# A nanobody against an anti-sigma factor antagonist

The target is an anti-sigma factor antagonist from Bacteroidota, or possibly one domain of it.

Target sequence: MKYELEEQDKYTIITLKQEKVDSSIAPDIKSKLVKMHAEGVGNLVIDLADVKYMDSSGLSALLVGNRLFTEDGGDFILCNISDHVMKLINISQLDKVLSIVQNKEEAVDLVYMNELEREFKKENPDGE

Starting nanobody, numbered sequentially along the chain: EVQLVESGGGLVQAGGSLRLSCVASGIDVSRYVLAWYRQPPGNERDWVATISSKGTYYADSVKGRFTVSRDNAKNTLYLQMNSLEPEDTATYYCWDAENNIWGQGTLVTVSS

A model of the two together, with the target as the first chain:
């Protein structure tokens, strides 16, 4: 599977360089997400700008990543989603489970906002 | 390997109640994104309800009448269906979204 990584202090962006994300590459995506999480990546942004087609196998790989990163209190954010991929997510009604924004800039902003909120909660565990 | 087995379907009068079960093996139902779908006769499969670590979600057509829940000790997903209507007649499937695995389905028939 082809991809590009942008690694920063508070986040990593993985850009999938695949036009089709289906059963032929979904296992590889799943393995990469598991490996990144195991290597200590806390907040992950998935850039889908090049992805024109996805099926349920691809969607399942993203859901595995979503569980792994969010169970540890991190972010798992999708951006640059094509109309086709958005329809798949909506038909499956998973837009309520997945964090989706328009572009990378919004995804990065969301990571920083969530990191700030998490830091305030650690200092004030009872909440407000 | 993941397996899902639905049960609890049957014939029920309008206004009645029914509880569907989906027994899972190979996954821990407490942590996975799981869903109920239904397929009315001659129609496409429709989303009914989802349970995730973030909460529970329902289609507008069943909101207030159906409740999804899970029993971790029995590794089982439930769908409690109240105030059933003839339009609820369908084969009901549970779905493990993370593994993309479907059960075989259980038929619910609601007579008027």
């Amino acid at each position: 599977m082809k991809y590009e990584l942008e690694e920063q202090d508070k986040y990593t962006i993985i850009t999938l360089k695949q036009e089709k994300v289906d059963s032929s590459i979904a296992p590889d995506i799943k393995s990469k997400l598991v490996k990144m999480h195991a290597e200590g990546v806390g907040n992950l942004v998935i850039d889908l700008a090049d992805v024109k087609y996805m099926d349920s196998s691809g969607l399942s790989a993203l859901l595995v990543g979503n569980r792994l990163f969010t169970e540890d209190g991190g972010d798992f954010i999708l951006c640059n989603i094509s109309d086709h991929v958005m329809k798949l997510i909506n038909i499956s009604q998973l837009d309520k489970v997945l964090s989706i924004v328009q572009n990378k800039e919004e995804a990065v902003d969301l990571v920083y906002m969530n990191e700030l909120e998490r830091e305030f909660k650690k200092e004030n565990p009872d909440g407000e | 390997e993941v397996q899902l087995v639905e049960s609890g379907g049957g014939l029920v009068q309008a206004g009645g109640s029914l509880r569907l079960s989906c027994v899972a093996s190979g996954i821990d139902v407490s942590r996975y994104v799981l869903a109920w779908y239904r397929q009315p006769p001659g129609n496409e499969r429709d989303w009914v309800a989802t349970i995730s670590s973030k909460g529970t979600y329902y289609a507008d057509s069943v909101k207030g009448r159906f409740t999804v829940s899970r029993d971790n000790a029995k590794n089982t997903l439930y769908l409690q269906m109240n105030s059933l209507e003839p339009e609820d007649t369908a084969t009901y499937y549970c779905w493990d979204a993370e593994n993309n695995i479907w059960g075989q389905g259980t038929l619910v028939t609601v007579s008027s």

Every structure here, and every effect of a sequence change, is predicted rather than measured.

## The three loops and the target's helices

We begin with K54P/N100K. The binder's K54, in CDR2, hydrogen-bonds to the backbone of target V97, and its N100, in CDR3, to target S56. With the starting design as the baseline, the pair sharply lowers predicted affinity. The variant has no reliable placement on the target. Proline cannot donate lysine's hydrogen bond, but either replacement could be responsible.

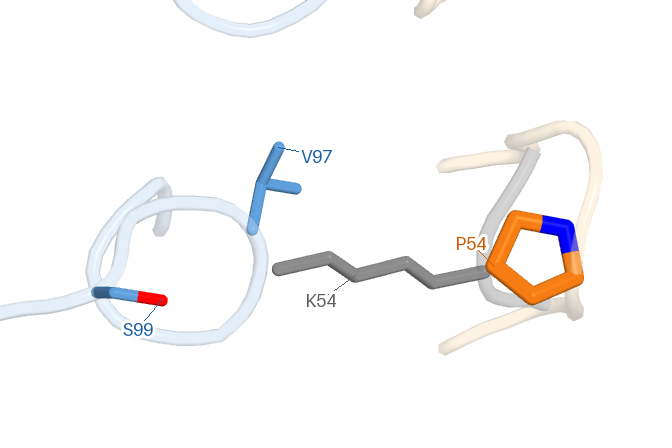
K54P, laid onto the earlier pose, with target V97 and S99; old side chains are gray, new ones orange and target residues blue. Here and below, any dashes link polar atoms that lie close in one sampled model; the description keeps to bonds found in a majority of the models.

Next is Y57I/E98F. Binder Y57, in CDR2, rests on target K96, while binder E98, in CDR3, lies against target L63 and R67 and forms a salt bridge with that arginine. What this does to predicted binding is weaken it greatly. The pose becomes uncertain. Phenylalanine cannot pair with arginine's charge as glutamate does, which may be the cost.

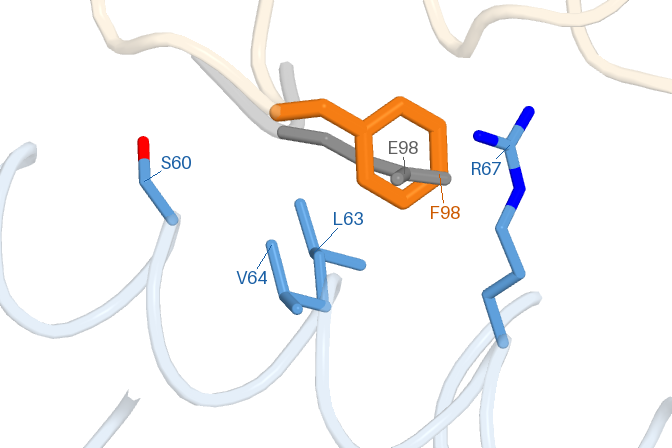
E98F with target S60, L63, V64 and R67.

Now R31K/T50D. Binder R31, in CDR1, forms a salt bridge with target E71 but sits near the like-charged target R67. Binder T50, in CDR2, has no steady partner. Here is the call: predicted binding is down. No dependable pose emerges. Lysine keeps the positive charge, and aspartate may be costly to bury, though we cannot separate their effects.

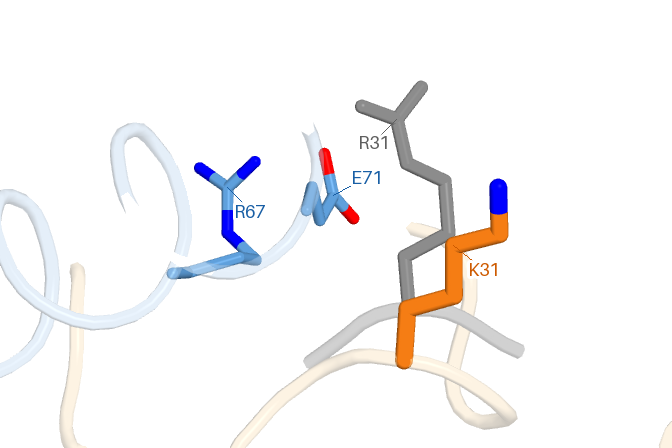
R31K with target R67 and E71.

E98L/N100I makes two CDR3 positions hydrophobic, giving up the bridge to target R67 and the hydrogen bond to target S56. Benchmarked against the baseline, this variant ranks far lower for predicted binding. Its placement is unresolved, so we cannot tell whether the new side chains make up any lost contact.

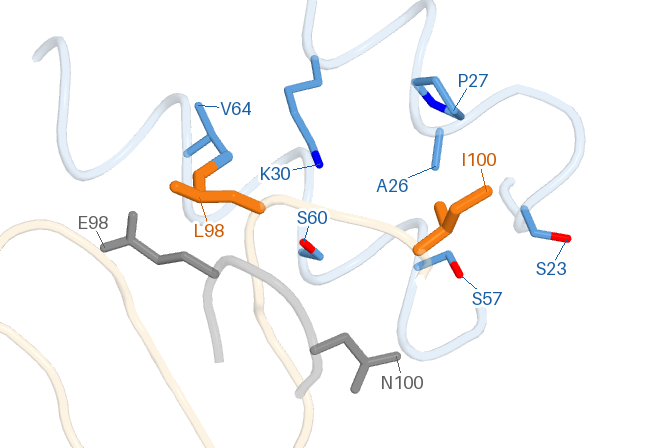
E98L/N100I with target residues including K30, S57, S60 and V64.

E98S/N100G shrinks those same two residues, the partners of target R67 and S56. The modeled complex suggests much looser binding, and its geometry is doubtful. Small side chains fare as poorly as greasy ones, hinting that something specific, perhaps the glutamate's charge, is missing from both.

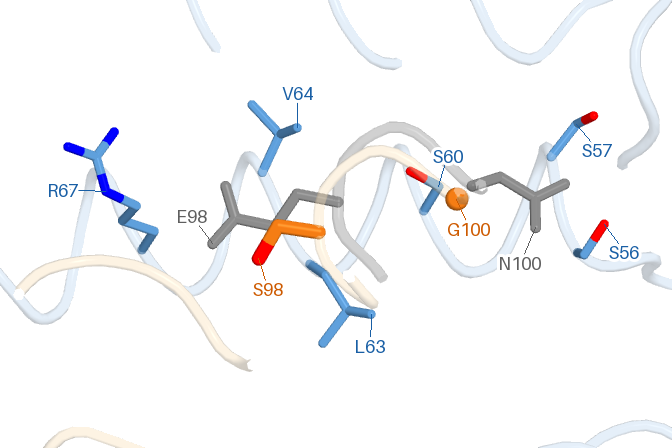
E98S/N100G with target S56, S60, L63 and R67.

Y32R/E98A changes two binder residues that touch target R67, the CDR1 tyrosine and the CDR3 glutamate. Relative to the baseline, it lowers predicted affinity steeply. There is no trustworthy pose. Removing a negative charge and adding a positive one beside an arginine plausibly turns attraction into repulsion.

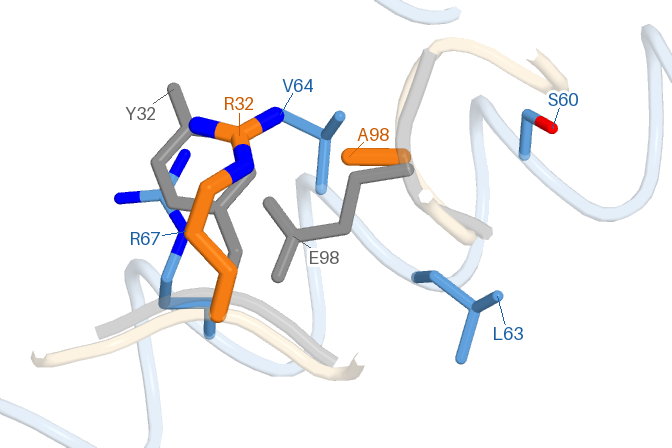
E98A/Y32R, laid onto the earlier pose, with target S60, L63, V64 and R67.

## CDR1, CDR2 and their neighbors

R31K/V33Y alters the binder's partner for target E71 along with V33, a CDR1 residue that just grazes target L94 and V97. The effect on predicted binding is to weaken it severely, and the docking is unclear. Lysine has already appeared in a milder loss, so the tyrosine may be too bulky here.

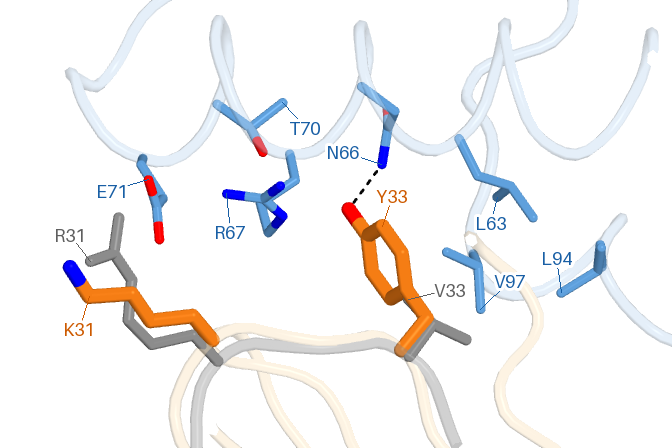
V33Y/R31K with target L63, R67, E71, L94 and V97.

V33Y/T50I pairs the same replacement, beside target L94 and V97, with a change at the binder's unengaged T50. The prediction this time: binding is far down. Again no pose can be trusted. Two large losses sharing a tyrosine point toward crowding, although it is never tested alone.

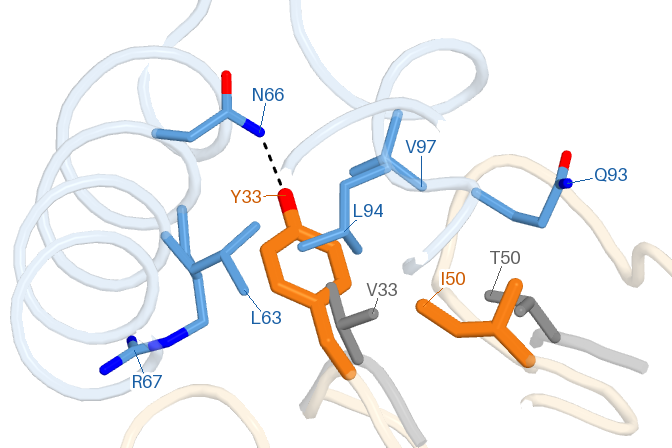
V33Y/T50I with target L63, Q93, L94 and V97.

In R31W/S52V, the binder trades its bridge to target E71 for an aromatic ring and changes S52, a CDR2 residue that brushes target V97. The variant ranks far below the baseline for predicted binding. Its position is uncertain; tryptophan may be a poor match for the charged patch around target E71.

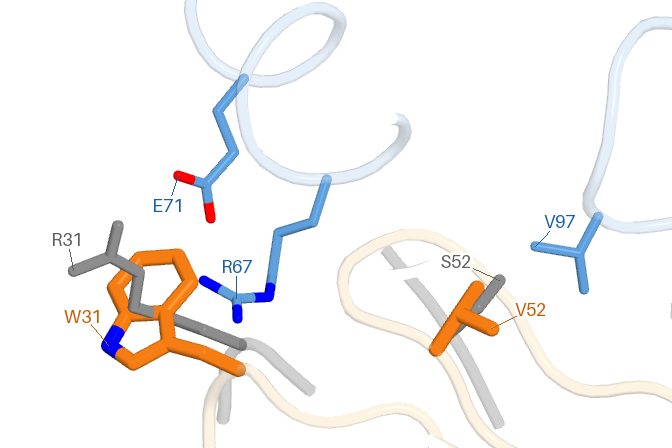
R31W/S52V with target R67, E71 and V97.

T50W/E98S puts a large ring where the binder has no steady contact and removes the bridge to target R67. Modeling suggests that it loosens binding greatly, leaving no settled pose. Every variant lacking E98 so far has fallen far, though always alongside a second replacement.

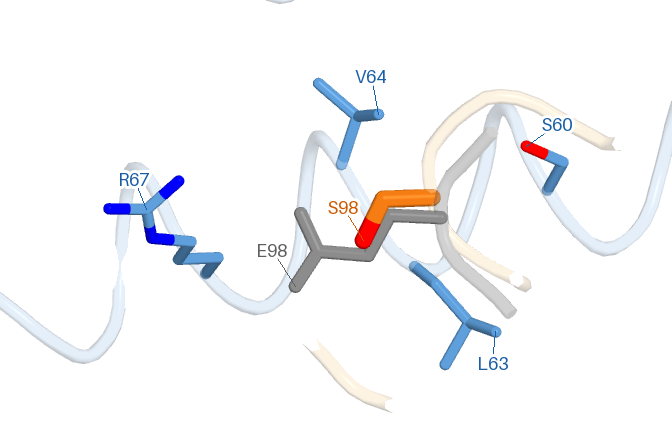
E98S with target S60, L63, V64 and R67.

## Around target K96 and V97

V33I/Y57W enlarges the binder residue skimming target L94 and V97 and the one resting on target K96. It keeps predicted affinity about at baseline. I33 now touches target L63 and V97, and W57 reaches target K96 and V97. Modest hydrophobic growth seems tolerated, but the extra contact brings no clear gain, so the baseline stays.

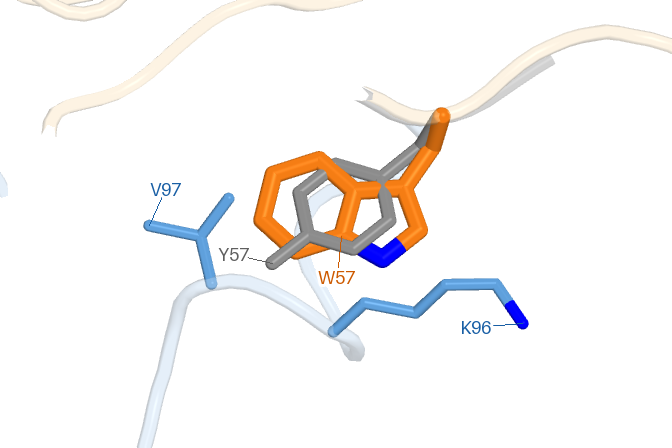
Y57W with target K96 and V97.

Y32W/Y57Q replaces the binder tyrosines that lie against target R67 and K96, respectively. What the pair does to predicted binding is strengthen it, and it becomes the baseline. W32 still lies against target R67, while Q57 touches target Q93 as well as K96. A flexible, polar glutamine may suit these polar neighbors, but the credit belongs to the pair.

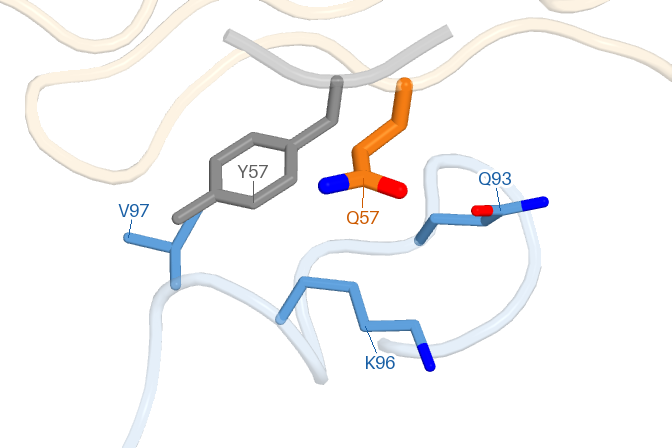
Y57Q with target Q93, K96 and V97.

On that design we try R31N/S52W. Binder R31 still bridges to target E71 near R67, and binder S52 now sits against target V97. The call: predicted binding is up, and both replacements carry forward.

N31 hydrogen-bonds to target E71, probably keeping a useful partner without the repulsion from R67. W52 spreads across target K96 and V97. Elsewhere, binder V33 settles against target V97, and binder E98 gains a backbone hydrogen bond with target S60. The gain comes despite binder W47 and T50 losing contacts with target S92, and binder K54 losing its hydrogen bond to target V97.

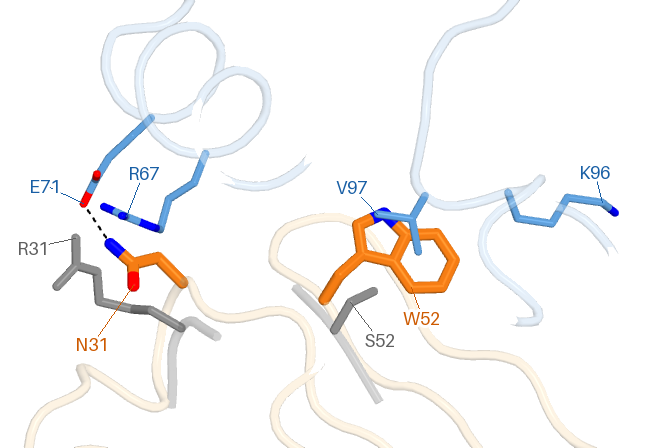
R31N/S52W with target R67, E71, K96 and V97.

## Along target S56 to E71, and across to V97

E98Q/N99D moves a negative charge one place along CDR3. Binder E98 currently engages target S60, L63, V64 and R67, while binder N99 hardly meets target S60. Against the baseline, the variant ranks far lower for predicted binding, and its pose is unreliable. Glutamine keeps roughly glutamate's shape, so the charge probably matters at this exact position, though the aspartate could do harm of its own.

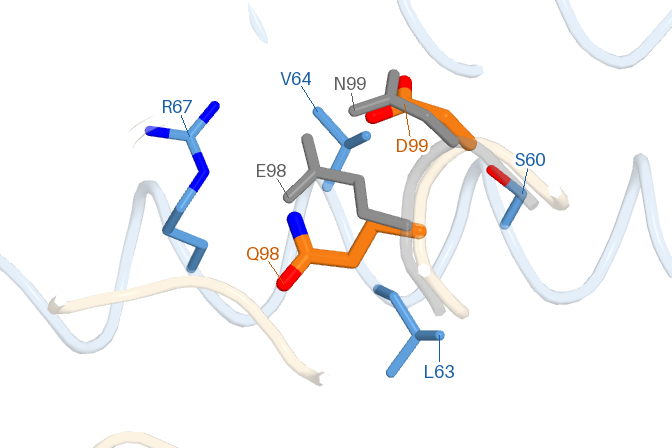
E98Q/N99D with target S60, L63, V64 and R67.

V33K/Q57D puts charges where the binder touches target V97 and K96, respectively. The modeled complex suggests a far looser grip, with no credible placement. Aspartate might in principle pair with target K96, but a lysine among hydrophobic side chains is likely to be expensive.

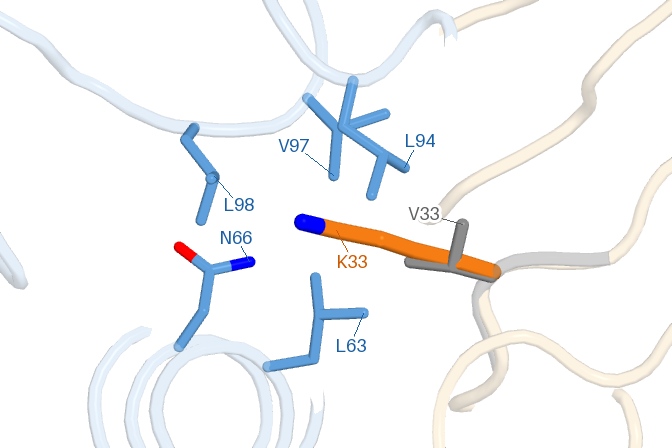
V33K, laid onto the earlier pose, with target L63, L94, V97 and L98.

N31Q/N99S lengthens the binder residue that hydrogen-bonds to target E71 and shortens the one grazing target S60. Compared with the baseline, it lowers predicted affinity. Q31 touches target R67 and E71 but loses the hydrogen bond, and S99 remains peripheral. The extra methylene probably puts the amide out of position.

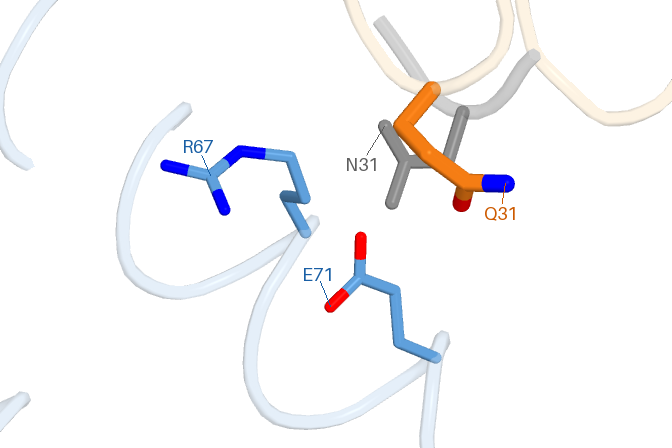
N31Q with target R67 and E71.

W32Y/N100L restores the binder's tyrosine where tryptophan lies against target R67, and replaces N100, which by now only skims target S56. What this does to predicted binding is strengthen it greatly, making it the baseline.

Y32 both touches target R67 and hydrogen-bonds to it, and L100 lies against target S56 and S60. Leucine probably covers that surface better than a loosely engaged asparagine, though neither replacement is isolated. The earlier hydrophobic trial here, N100I, also lost E98, so it could not tell us whether this position accepts such a side chain.

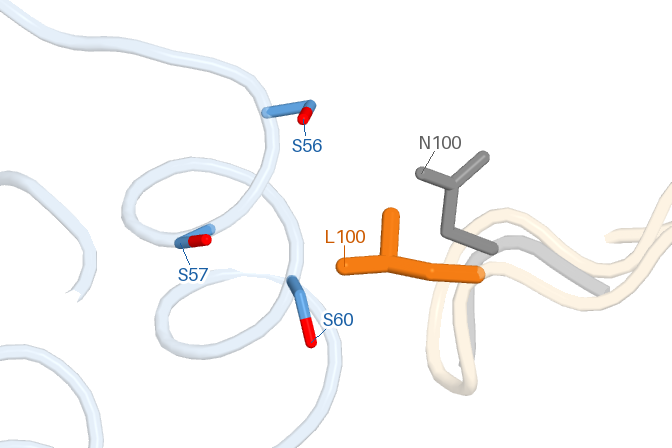
N100L with target S56, S57 and S60.

## What this target wants

That last design is the best overall. It carries R31N/S52W/Y57Q/N100L, ranks far above the start for predicted binding, and has a confidently modeled interface.

Final sequence: EVQLVESGGGLVQAGGSLRLSCVASGIDVSNYVLAWYRQPPGNERDWVATIWSKGTQYADSVKGRFTVSRDNAKNTLYLQMNSLEPEDTATYYCWDAENLIWGQGTLVTVSS

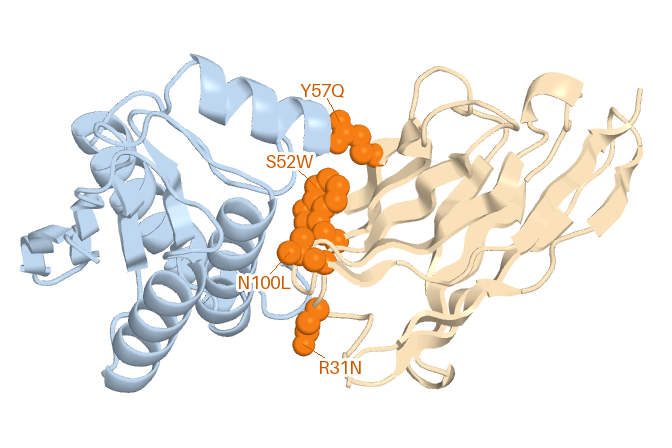
The final complex, with the target pale blue, the binder pale orange and side chains that differ from the start as orange spheres.

The predictions favor a binder organized around target R67. Binder E98 supplies its counter-charge while touching target S60, L63 and V64, and binder Y32 adds a ring and a hydrogen bond. Next door, a short neutral amide at binder position 31 suits target E71.

At target K96 and V97, they favor a small hydrophobic residue at binder position 33, tryptophan at 52 and glutamine at 57, with framework W47 against target Q93. Leucine at binder position 100 covers target S56 and S60.

They argue against giving up the binder's E98, placing positive charge near target R67, lengthening the amide at binder position 31, or putting tyrosine or lysine at 33. Because every step changes two residues, these preferences are inferences from pairs.